# Designing a Minibinder for a Bacterial Dps Protein

The target is DNA protection during starvation protein (Dps) from Bacilli, a ferritin-like protein that shields DNA from oxidative damage.

Target sequence: MKTINSVDTKEFLNHQVANLNVFTVKIHQIHWYMRGHNFFTLHEKMDDLYSEFGEQMDEVAERLLAIGGSPFSTLKEFLENASVEEAPYTKPKTMDQLMEDLVGTLELLRDEYKQGIELTDKEGDDVTNDMLIAFKASIDKHIWMFKAFLGKAPLE

The site joins two mostly helical stretches of the target. One runs from Asn38 to Asp48 and mixes polar groups with Phe40 and Leu42. The other runs from Ala137 to Glu156 and includes Lys141, Trp144, Met145 and Phe149. The binder is a helical protein of 92 residues.

Starting binder sequence: SESARERRIRELRERIPNDEKNPEDLVLFLFFQAGKGEGDPDLIALVEEAYEAHQRGASLEEYLAAFNRAVAKMKADSPAYLESLREEIASL

A model of the two together, with the target as the first chain:
């Protein structure tokens, strides 16, 4: 599990603002370039994910403002401060490869949200803690559902 | 340009399998729909039972029994769902 180096809740939330911005760009790349089995349903599912993680991004940024922080707000800031990776789509990928990349990104977010939950618990920030728990619970369910589609976990 | 009726028919037809879109896509659609708490309450409950077994780390046997009940329901429901789409199109 990757460890983030966030010093406090403000730094953690701002890191997630960056992550979620890069992630929504990644969701669009997958959405535009996907081909193969289950295209119709997975194509629609990407729209659902884009909406959900856009809403999480806005809530994270607004919580950061509420506790006295200043959200990153430019593409350069997002790319410089995100753990979520991106790359140009230069070679075709199979549906399974695209979904594996999606799941990997969800797992990164889940693991970082777990660390944020621990951090906010130590600081006694109950509101941020509750928000992150709710968001992680949704991410956990997404990971399960996509892994079930991929036939990976628990065993198919 | 496309009328509201024509748009509704096109939207419904996008769900219907054809030579290039297999019926198993409808199964995945029902799975995702139930996973977000939408659609048939009986399917929602079965998918939730499978997820709950997963969350508590149930034995492989117990988990697969729950998951396979959800899969069986999705497979049983997809022909009826497909027929309901065709009936709605015919009524427009």
């Amino acid at each position: 599990m990757k460890t983030i180096n966030s010093v406090d809740t403000k730094e953690f939330l701002n890191h997630q603002v960056a992550n979620l911005n890069v992630f929504t760009v990644k969701i669009h790349q997958i959405h535009w370039y996907m081909r193969g089995h289950n295209f119709f349903t997975l194509h629609e599912k990407m729209d659902d994910l884009y909406s959900e993680f856009g809403e999480q991004m806005d809530e994270v940024a607004e919580r950061l403002l509420a506790i006295g922080g200043s959200p990153f707000s430019t593409l350069k800031e997002f790319l410089e401060n995100a753990s979520v990776e991106e790359a140009p789509y230069t070679k075709p990928k199979t549906m399974d490869q695209l979904m594996e990349d999606l799941v990997g990104t969800l797992e990164l977010l889940r693991d970082e949200y777990k660390q944020g939950i621990e951090l906010t618990d130590k600081e006694g920030d109950d509101v941020t803690n509750d928000m992150l728990i709710a968001f992680k619970a949704s991410i956990d369910k997404h990971i399960w559902m996509f892994k079930a589609f991929l036939g990976k976990a628990p065993l198919e | 340009s496309e009328s509201a009726r024509e748009r509704r028919i096109r939207e419904l037809r996008e769900r219907i399998p054809n030579d290039e879109k297999n019926p198993e896509d409808l199964v995945l659609f029902l799975f995702f729909q139930a996973g977000k708490g939408e659609g048939d309450p009986d399917l929602i409950a079965l998918v939730e039972e499978a997820y709950e077994a997963h969350q508590r780390g149930a034995s492989l046997e117990e988990y697969l029994a729950a998951f396979n009940r959800a899969v069986a329901k999705m497979k049983a429901d997809s022909p009826a769902y497909l027929e309901s789409l065709r009936e709605e199109i015919a009524s427009l």

All structures and binding outcomes here are computational predictions, and none has been measured. Each variant is made from and compared with the baseline, the best design so far.

## The central helix and the Trp144 face

Problem: Binder Glu14 rests on target Phe40, Asp25 hydrogen-bonds to target Asn38 and Thr41, and Phe31 lies against target Trp144, Met145 and Ala148. What do E14I, D25T and F31V do together?

Solution: The variant scores far below the baseline, and no reliable bound arrangement emerges. All the new residues are beta-branched, which helices tend to disfavor, but the loss cannot be assigned to any one of them.

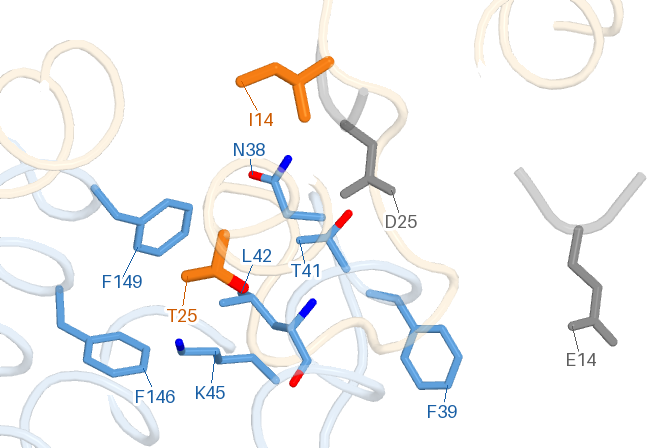
D25T and E14I are overlaid on the baseline pose, with old side chains gray, new ones orange, and target residues, including Asn38 and Thr41, blue. Only one of the repeated predictions is pictured each time, with dashes for its possible hydrogen bonds; the text counts only contacts that most of the models share.

Problem: F31H puts a smaller, more polar ring where binder Phe31 meets target Trp144, Met145 and Ala148. How does it fare?

Solution: The predicted loss is large, and the binder's placement becomes uncertain. Histidine's nitrogens need hydrogen-bond partners, which this mostly nonpolar patch probably fails to supply.

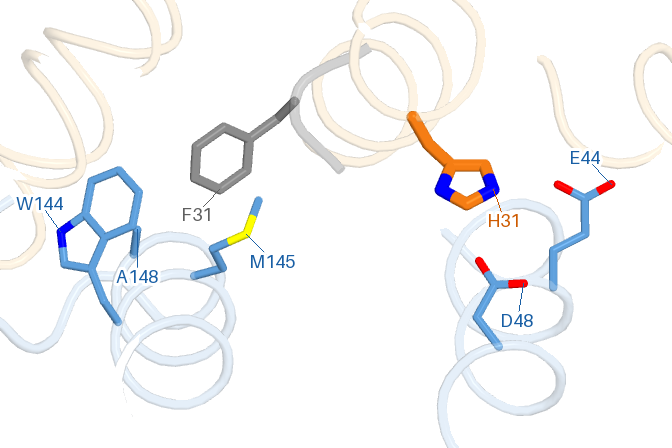
F31H is overlaid on the baseline pose beside target Trp144, Met145 and Ala148.

Problem: Binder Lys21 touches target Phe40, Ala50 touches target Trp144, and Tyr63 hydrogen-bonds to that tryptophan while lying against it and target Pro154. What follows from K21A, A50S and Y63F?

Solution: A large predicted loss follows, with no dependable model of the complex. Trimming the lysine, adding polarity beside the tryptophan and removing the tyrosine hydroxyl could each contribute.

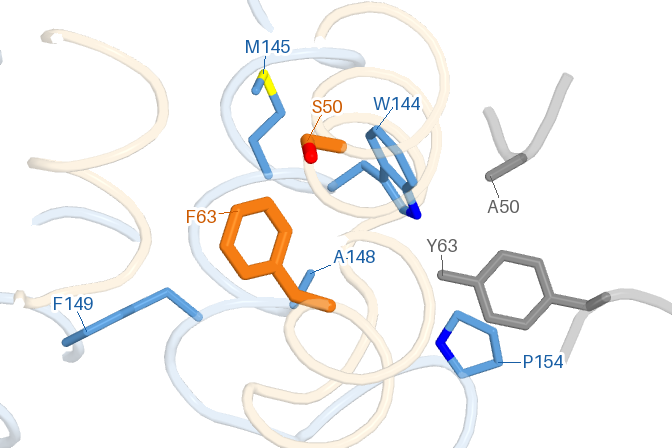
Y63F and A50S are superimposed on the baseline pose near target Trp144 and Pro154.

Problem: Binder Phe32 spans both stretches of the site, touching target Thr41, Leu42, Lys45, Met145 and Phe146. What is the effect of F32D?

Solution: It scores far below the baseline and cannot be placed with confidence. Any attraction to target Lys45 is probably outweighed by losing the ring and putting a charge among nonpolar side chains.

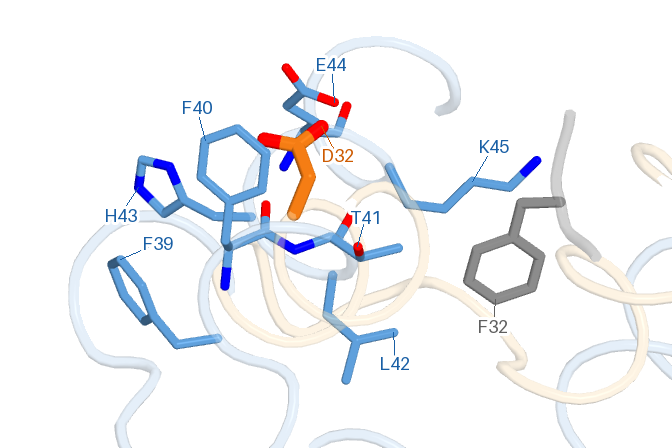
F32D is overlaid on the baseline pose near target Thr41, Leu42 and Lys45.

Problem: Y63F alone keeps the binder ring that meets target Trp144 and Pro154, minus the hydroxyl that bonds to the tryptophan. Where does it land?

Solution: It scores far below the baseline, with no trustworthy binding geometry. The hydrogen bond therefore seems important, perhaps for orienting the rings. This substitution could account for the loss in the earlier combination, though that does not show K21A or A50S to be harmless.

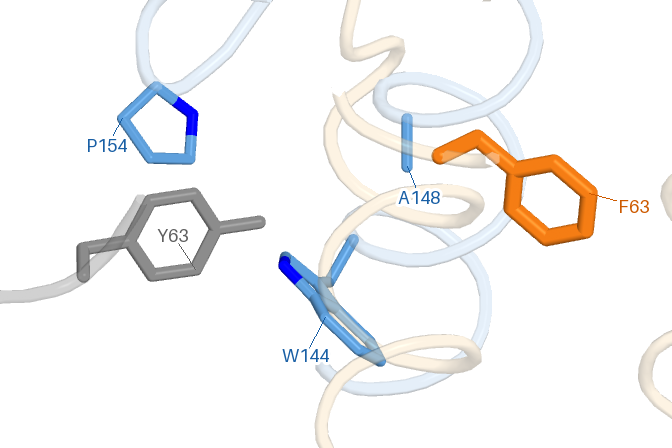
Y63F is superimposed on the baseline pose with target Trp144, Ala148 and Pro154.

Problem: Binder Leu28 nestles among target Asn38, Thr41, Leu42 and Phe149, His54 meets target Trp144, and Leu60 grazes target Leu155. What comes of L28I, H54W and L60I?

Solution: The result is a large predicted loss and an unresolved interface. Shifted branching or the bulkier ring might spoil the fit, but their effects are not separated.

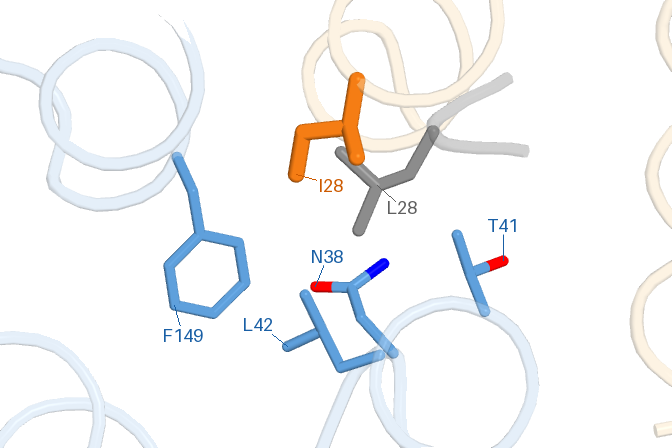
L28I is shown among target Asn38, Thr41, Leu42 and Phe149.

Problem: F31M offers target Trp144, Met145 and Ala148 a flexible nonpolar chain in place of the binder's Phe31 ring. How does that compare?

Solution: This variant scores far below the baseline, without a convincing docked position. Since histidine also loses, neither aromaticity nor nonpolar character seems sufficient alone. The patch probably favors phenylalanine's combination of the two.

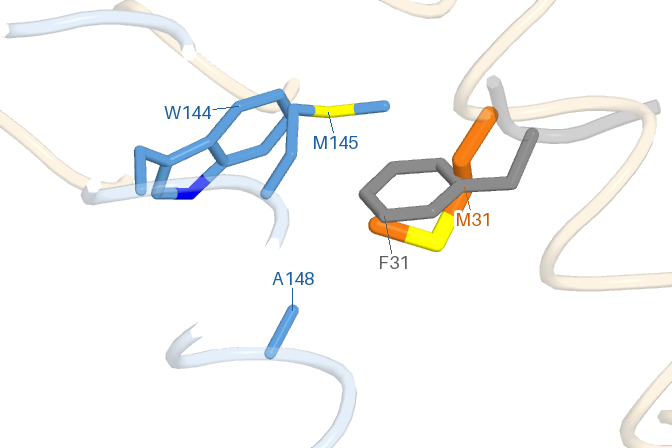
F31M is shown beside target Trp144, Met145 and Ala148.

## The rim and the Phe40 side

Problem: Binder Leu64, in helix 4, makes no consistent contact with the target. What does L64D do?

Solution: It brings a predicted gain, and L64D enters the baseline. Asp64 has no stable target contact either, although elsewhere binder Asn18 now meets target Phe40. The effect may be indirect, as local contacts do not explain it.

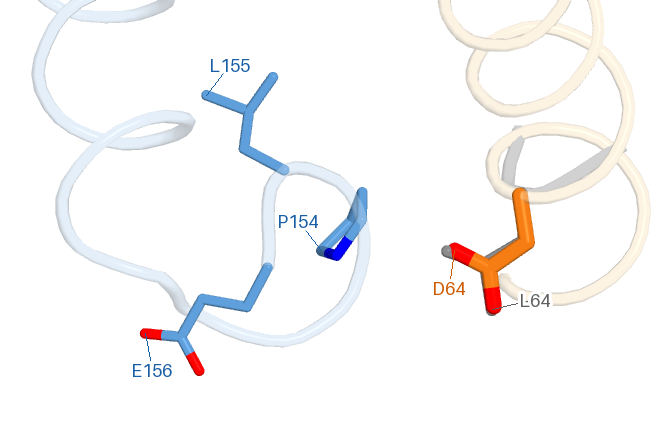
L64D is shown with target Pro154, Leu155 and Glu156.

Problem: Binder Glu24 brushes target Asn38, Asp25 hydrogen-bonds to target Asn38 and Thr41, and Lys36 forms a salt bridge with target Asp48. What happens with E24L, D25Q and K36R?

Solution: Together they score far below the baseline. Leu24 keeps the light touch and Arg36 the salt bridge, but Gln25 loses the hydrogen bonds. Binder Asn18 also leaves target Phe40, and Phe32 leaves target Thr41. D25Q is the likeliest cause, though it is not tested alone.

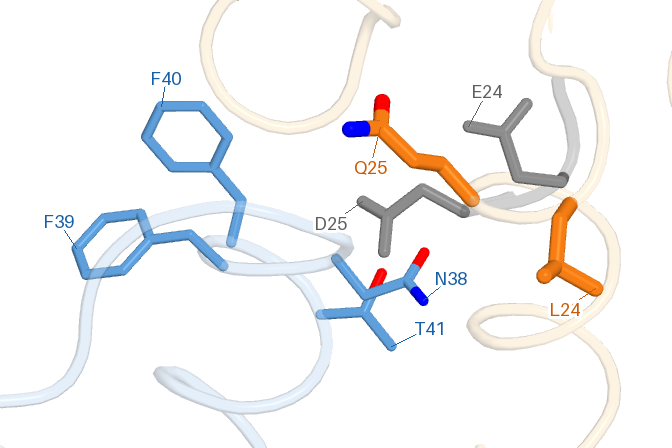
D25Q and E24L appear beside target Asn38, Phe40 and Thr41.

Problem: Binder Pro17 and Asp19, in helix 1, lack lasting target contacts, while Phe29 leans on target Thr41. How do P17E, D19F and F29H fare?

Solution: The variant scores above the baseline, and all three substitutions are carried forward. Phe19 now lies against target Phe40, Glu17 remains unengaged, and His29 only skims target Thr41. The aromatic pairing may help, and removing proline may steady the helix, but the credit cannot be divided.

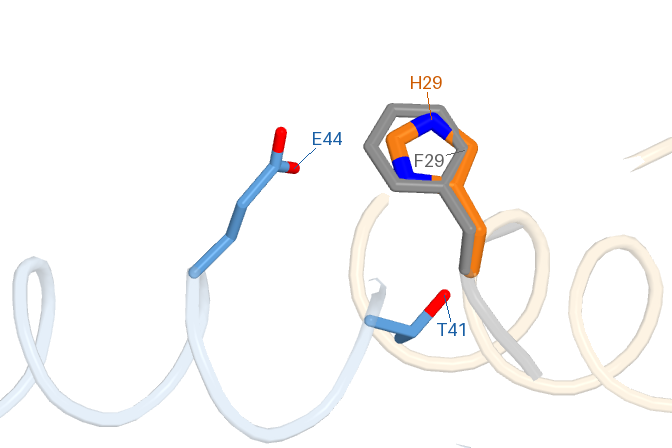
F29H is shown near target Thr41 and Glu44.

Problem: Binder Lys75 just reaches target Glu156. What does K75R, which keeps the positive charge, change?

Solution: It scores about level with the baseline, which stands. Arg75 has no persistent target contact, while binder Tyr63 regains contact with target Pro154. So marginal a charge pairing probably contributes little.

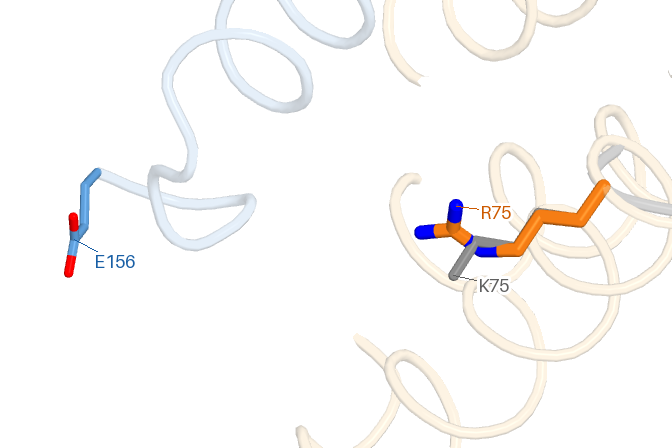
K75R is shown with target Glu156.

Problem: E24D shortens the acidic binder side chain that brushes target Asn38. What is the result?

Solution: The prediction is essentially unchanged, so Glu24 stays. Asp24 touches the same asparagine just as lightly, suggesting that the acid's length matters little here.

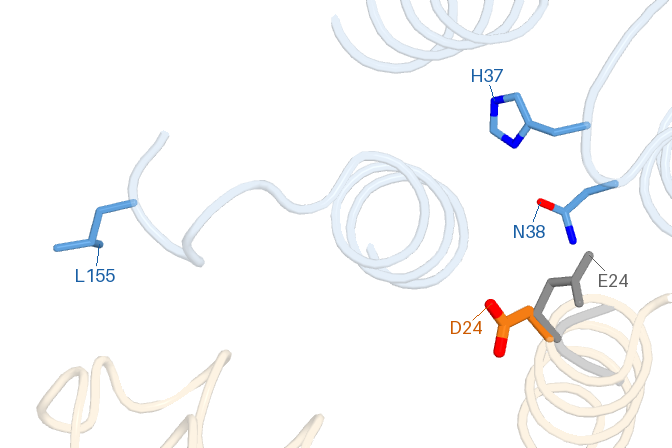
E24D appears with target His37, Asn38 and Leu155.

Problem: Binder His29 skims target Thr41. What happens when H29N trades its ring for a small amide?

Solution: There is no clear predicted gain or loss, and His29 remains. Asn29 makes fuller contact with the threonine, as the original phenylalanine does, so that contact seems to carry little weight.

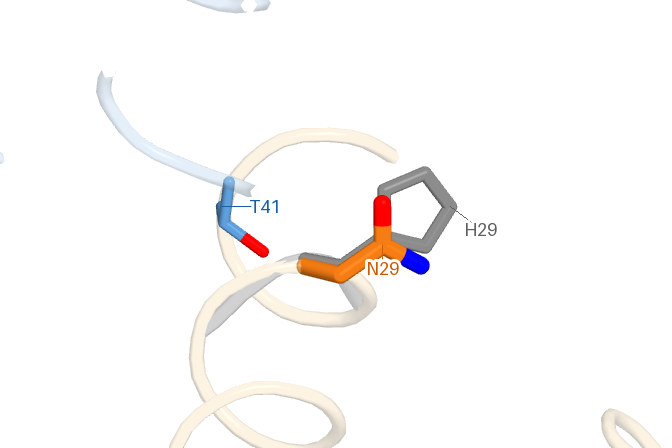
H29N is shown beside target Thr41.

## Around Lys141, Thr41 and their neighbors

Problem: Binder Phe19 rests on target Phe40, Glu24 brushes target Asn38, and the backbone of Gly35 hydrogen-bonds to target Lys141. What do F19N, E24K and G35L produce?

Solution: They produce a large predicted loss. Lys24 bonds to the backbone of target Glu156, and Leu35 contacts target Lys141, Trp144 and Met145. However, Asn19 loses target Phe40, Phe32 loses target Phe146, and target Lys141 loses its bond to binder position 35 and its salt bridge with binder Glu48. Leucine may wedge the surfaces apart, although the other substitutions could share the blame.

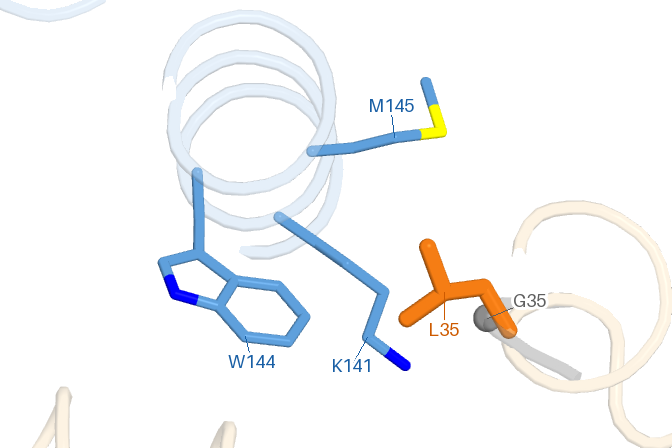
G35L is shown against target Lys141, Trp144 and Met145.

Problem: Binder Val47, in helix 3, touches target Trp144. How does the larger side chain of V47F fare?

Solution: It roughly ties the baseline and is not kept. Phe47 reaches target Lys141 and Met145 as well, but binder Gly35 loses its backbone bond to that lysine. The added packing and the lost bond may cancel.

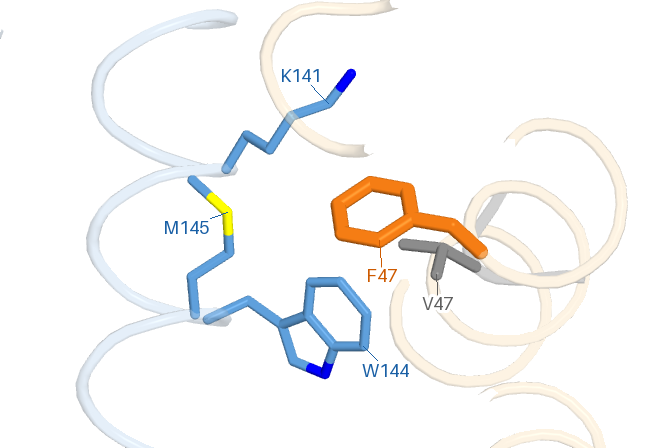
V47F appears beside target Lys141, Trp144 and Met145.

Problem: Binder Asp25 hydrogen-bonds to target Asn38 and Thr41, including the threonine's backbone. What does D25L, similar in shape but nonpolar, do?

Solution: It scores below the baseline. Leu25 lies against target Asn38, Phe40 and Thr41 and keeps its own backbone bond to Thr41, but its side chain cannot hydrogen-bond. Binder Arg15 also slips off target Phe40, and Leu28 off target Asn38. A short carboxylate appears to suit this spot, consistent with the losses in the variants carrying threonine or glutamine.

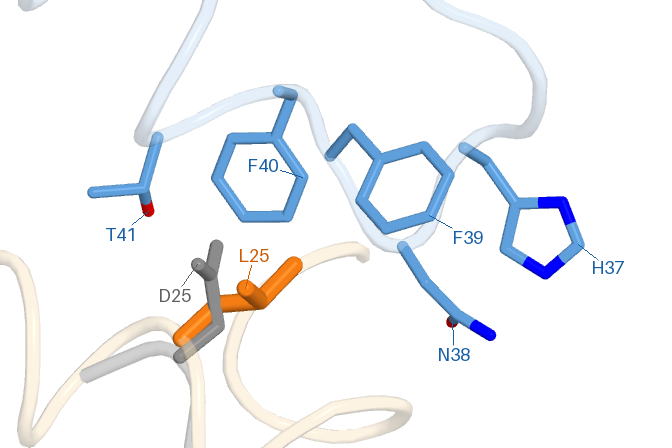
D25L is shown with target Asn38, Phe40 and Thr41.

Problem: Binder Phe67 sits against target Trp144 and Ala148. What follows when F67Y adds a hydroxyl?

Solution: The variant scores on a par with the baseline, so Phe67 stays. Tyr67 keeps the alanine contact and gives up the tryptophan, while binder His54 and Tyr63 pick up target Pro154. A small rearrangement may compensate.

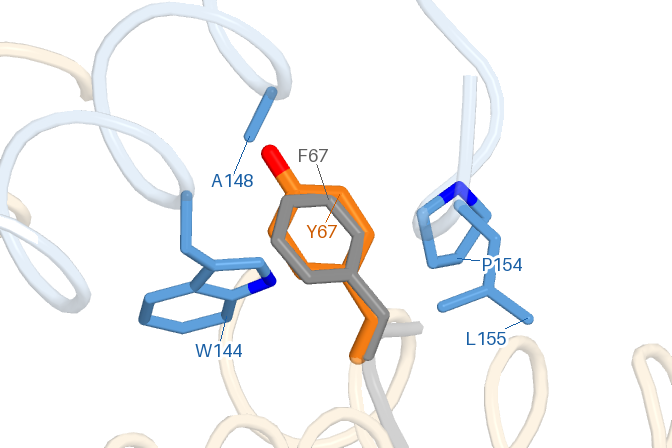
F67Y is shown near target Trp144, Ala148 and Pro154.

Problem: Binder Arg15 lies along target Phe40 and forms a salt bridge with target Glu44. What is the effect of R15L?

Solution: The prediction hardly moves, and the baseline holds. Leu15 loses the bridge and only grazes the phenylalanine. Binder Asp25 packs less closely against target Thr41, while binder His54 and Tyr63 gain target Pro154. Either the bridge is worth little, as is common for exposed ones, or the new contacts offset it.

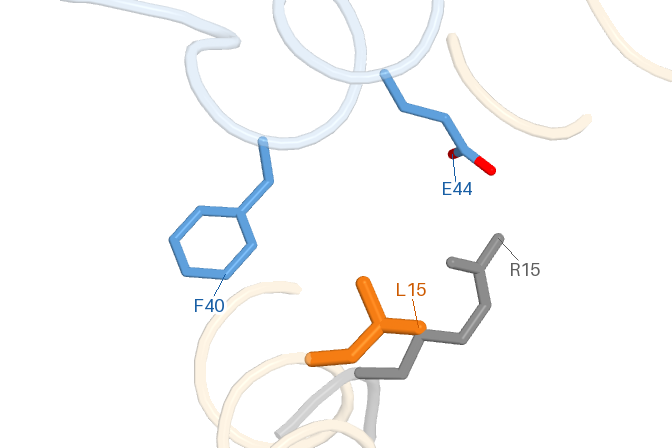
R15L is shown with target Phe40 and Glu44.

## The whole interface

The best design carries P17E, D19F, F29H and L64D. It scores far above the starting design, and its interface is predicted with confidence.

Final binder sequence: SESARERRIRELRERIENFEKNPEDLVLHLFFQAGKGEGDPDLIALVEEAYEAHQRGASLEEYDAAFNRAVAKMKADSPAYLESLREEIASL

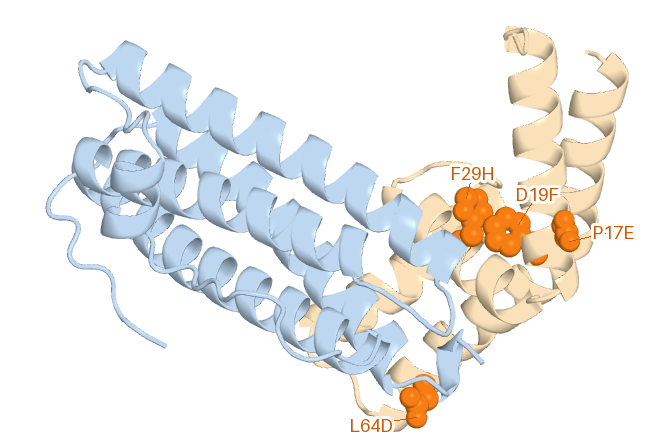
The final complex shows the target in pale blue and the binder in pale orange, with P17E, D19F, F29H and L64D as orange spheres.

The predictions favor a nonpolar center on binder helix 2, with phenylalanine at position 31 against target Trp144 and Met145, and another at position 32 bridging target Leu42 and Phe146. Binder Leu28 adjoins them, while Val47, Ala50, Tyr51, His54 and Phe67 surround the target tryptophan.

They also favor specific polar partners: binder Asp25 for target Asn38 and Thr41, and the hydroxyl of binder Tyr63 for target Trp144. Evidence for glycine at binder position 35 and phenylalanine at 19 comes only from combined substitutions, and the predicted benefit of binder Asp64 remains unexplained.

Binder positions 15, 24, 29, 47, 67 and 75 tolerate the single substitutions tried. The predictions argue against replacing the central phenylalanines, removing the hydrogen-bonding groups at positions 25 and 63 and, less certainly, crowding target Lys141 with a bulky residue at position 35.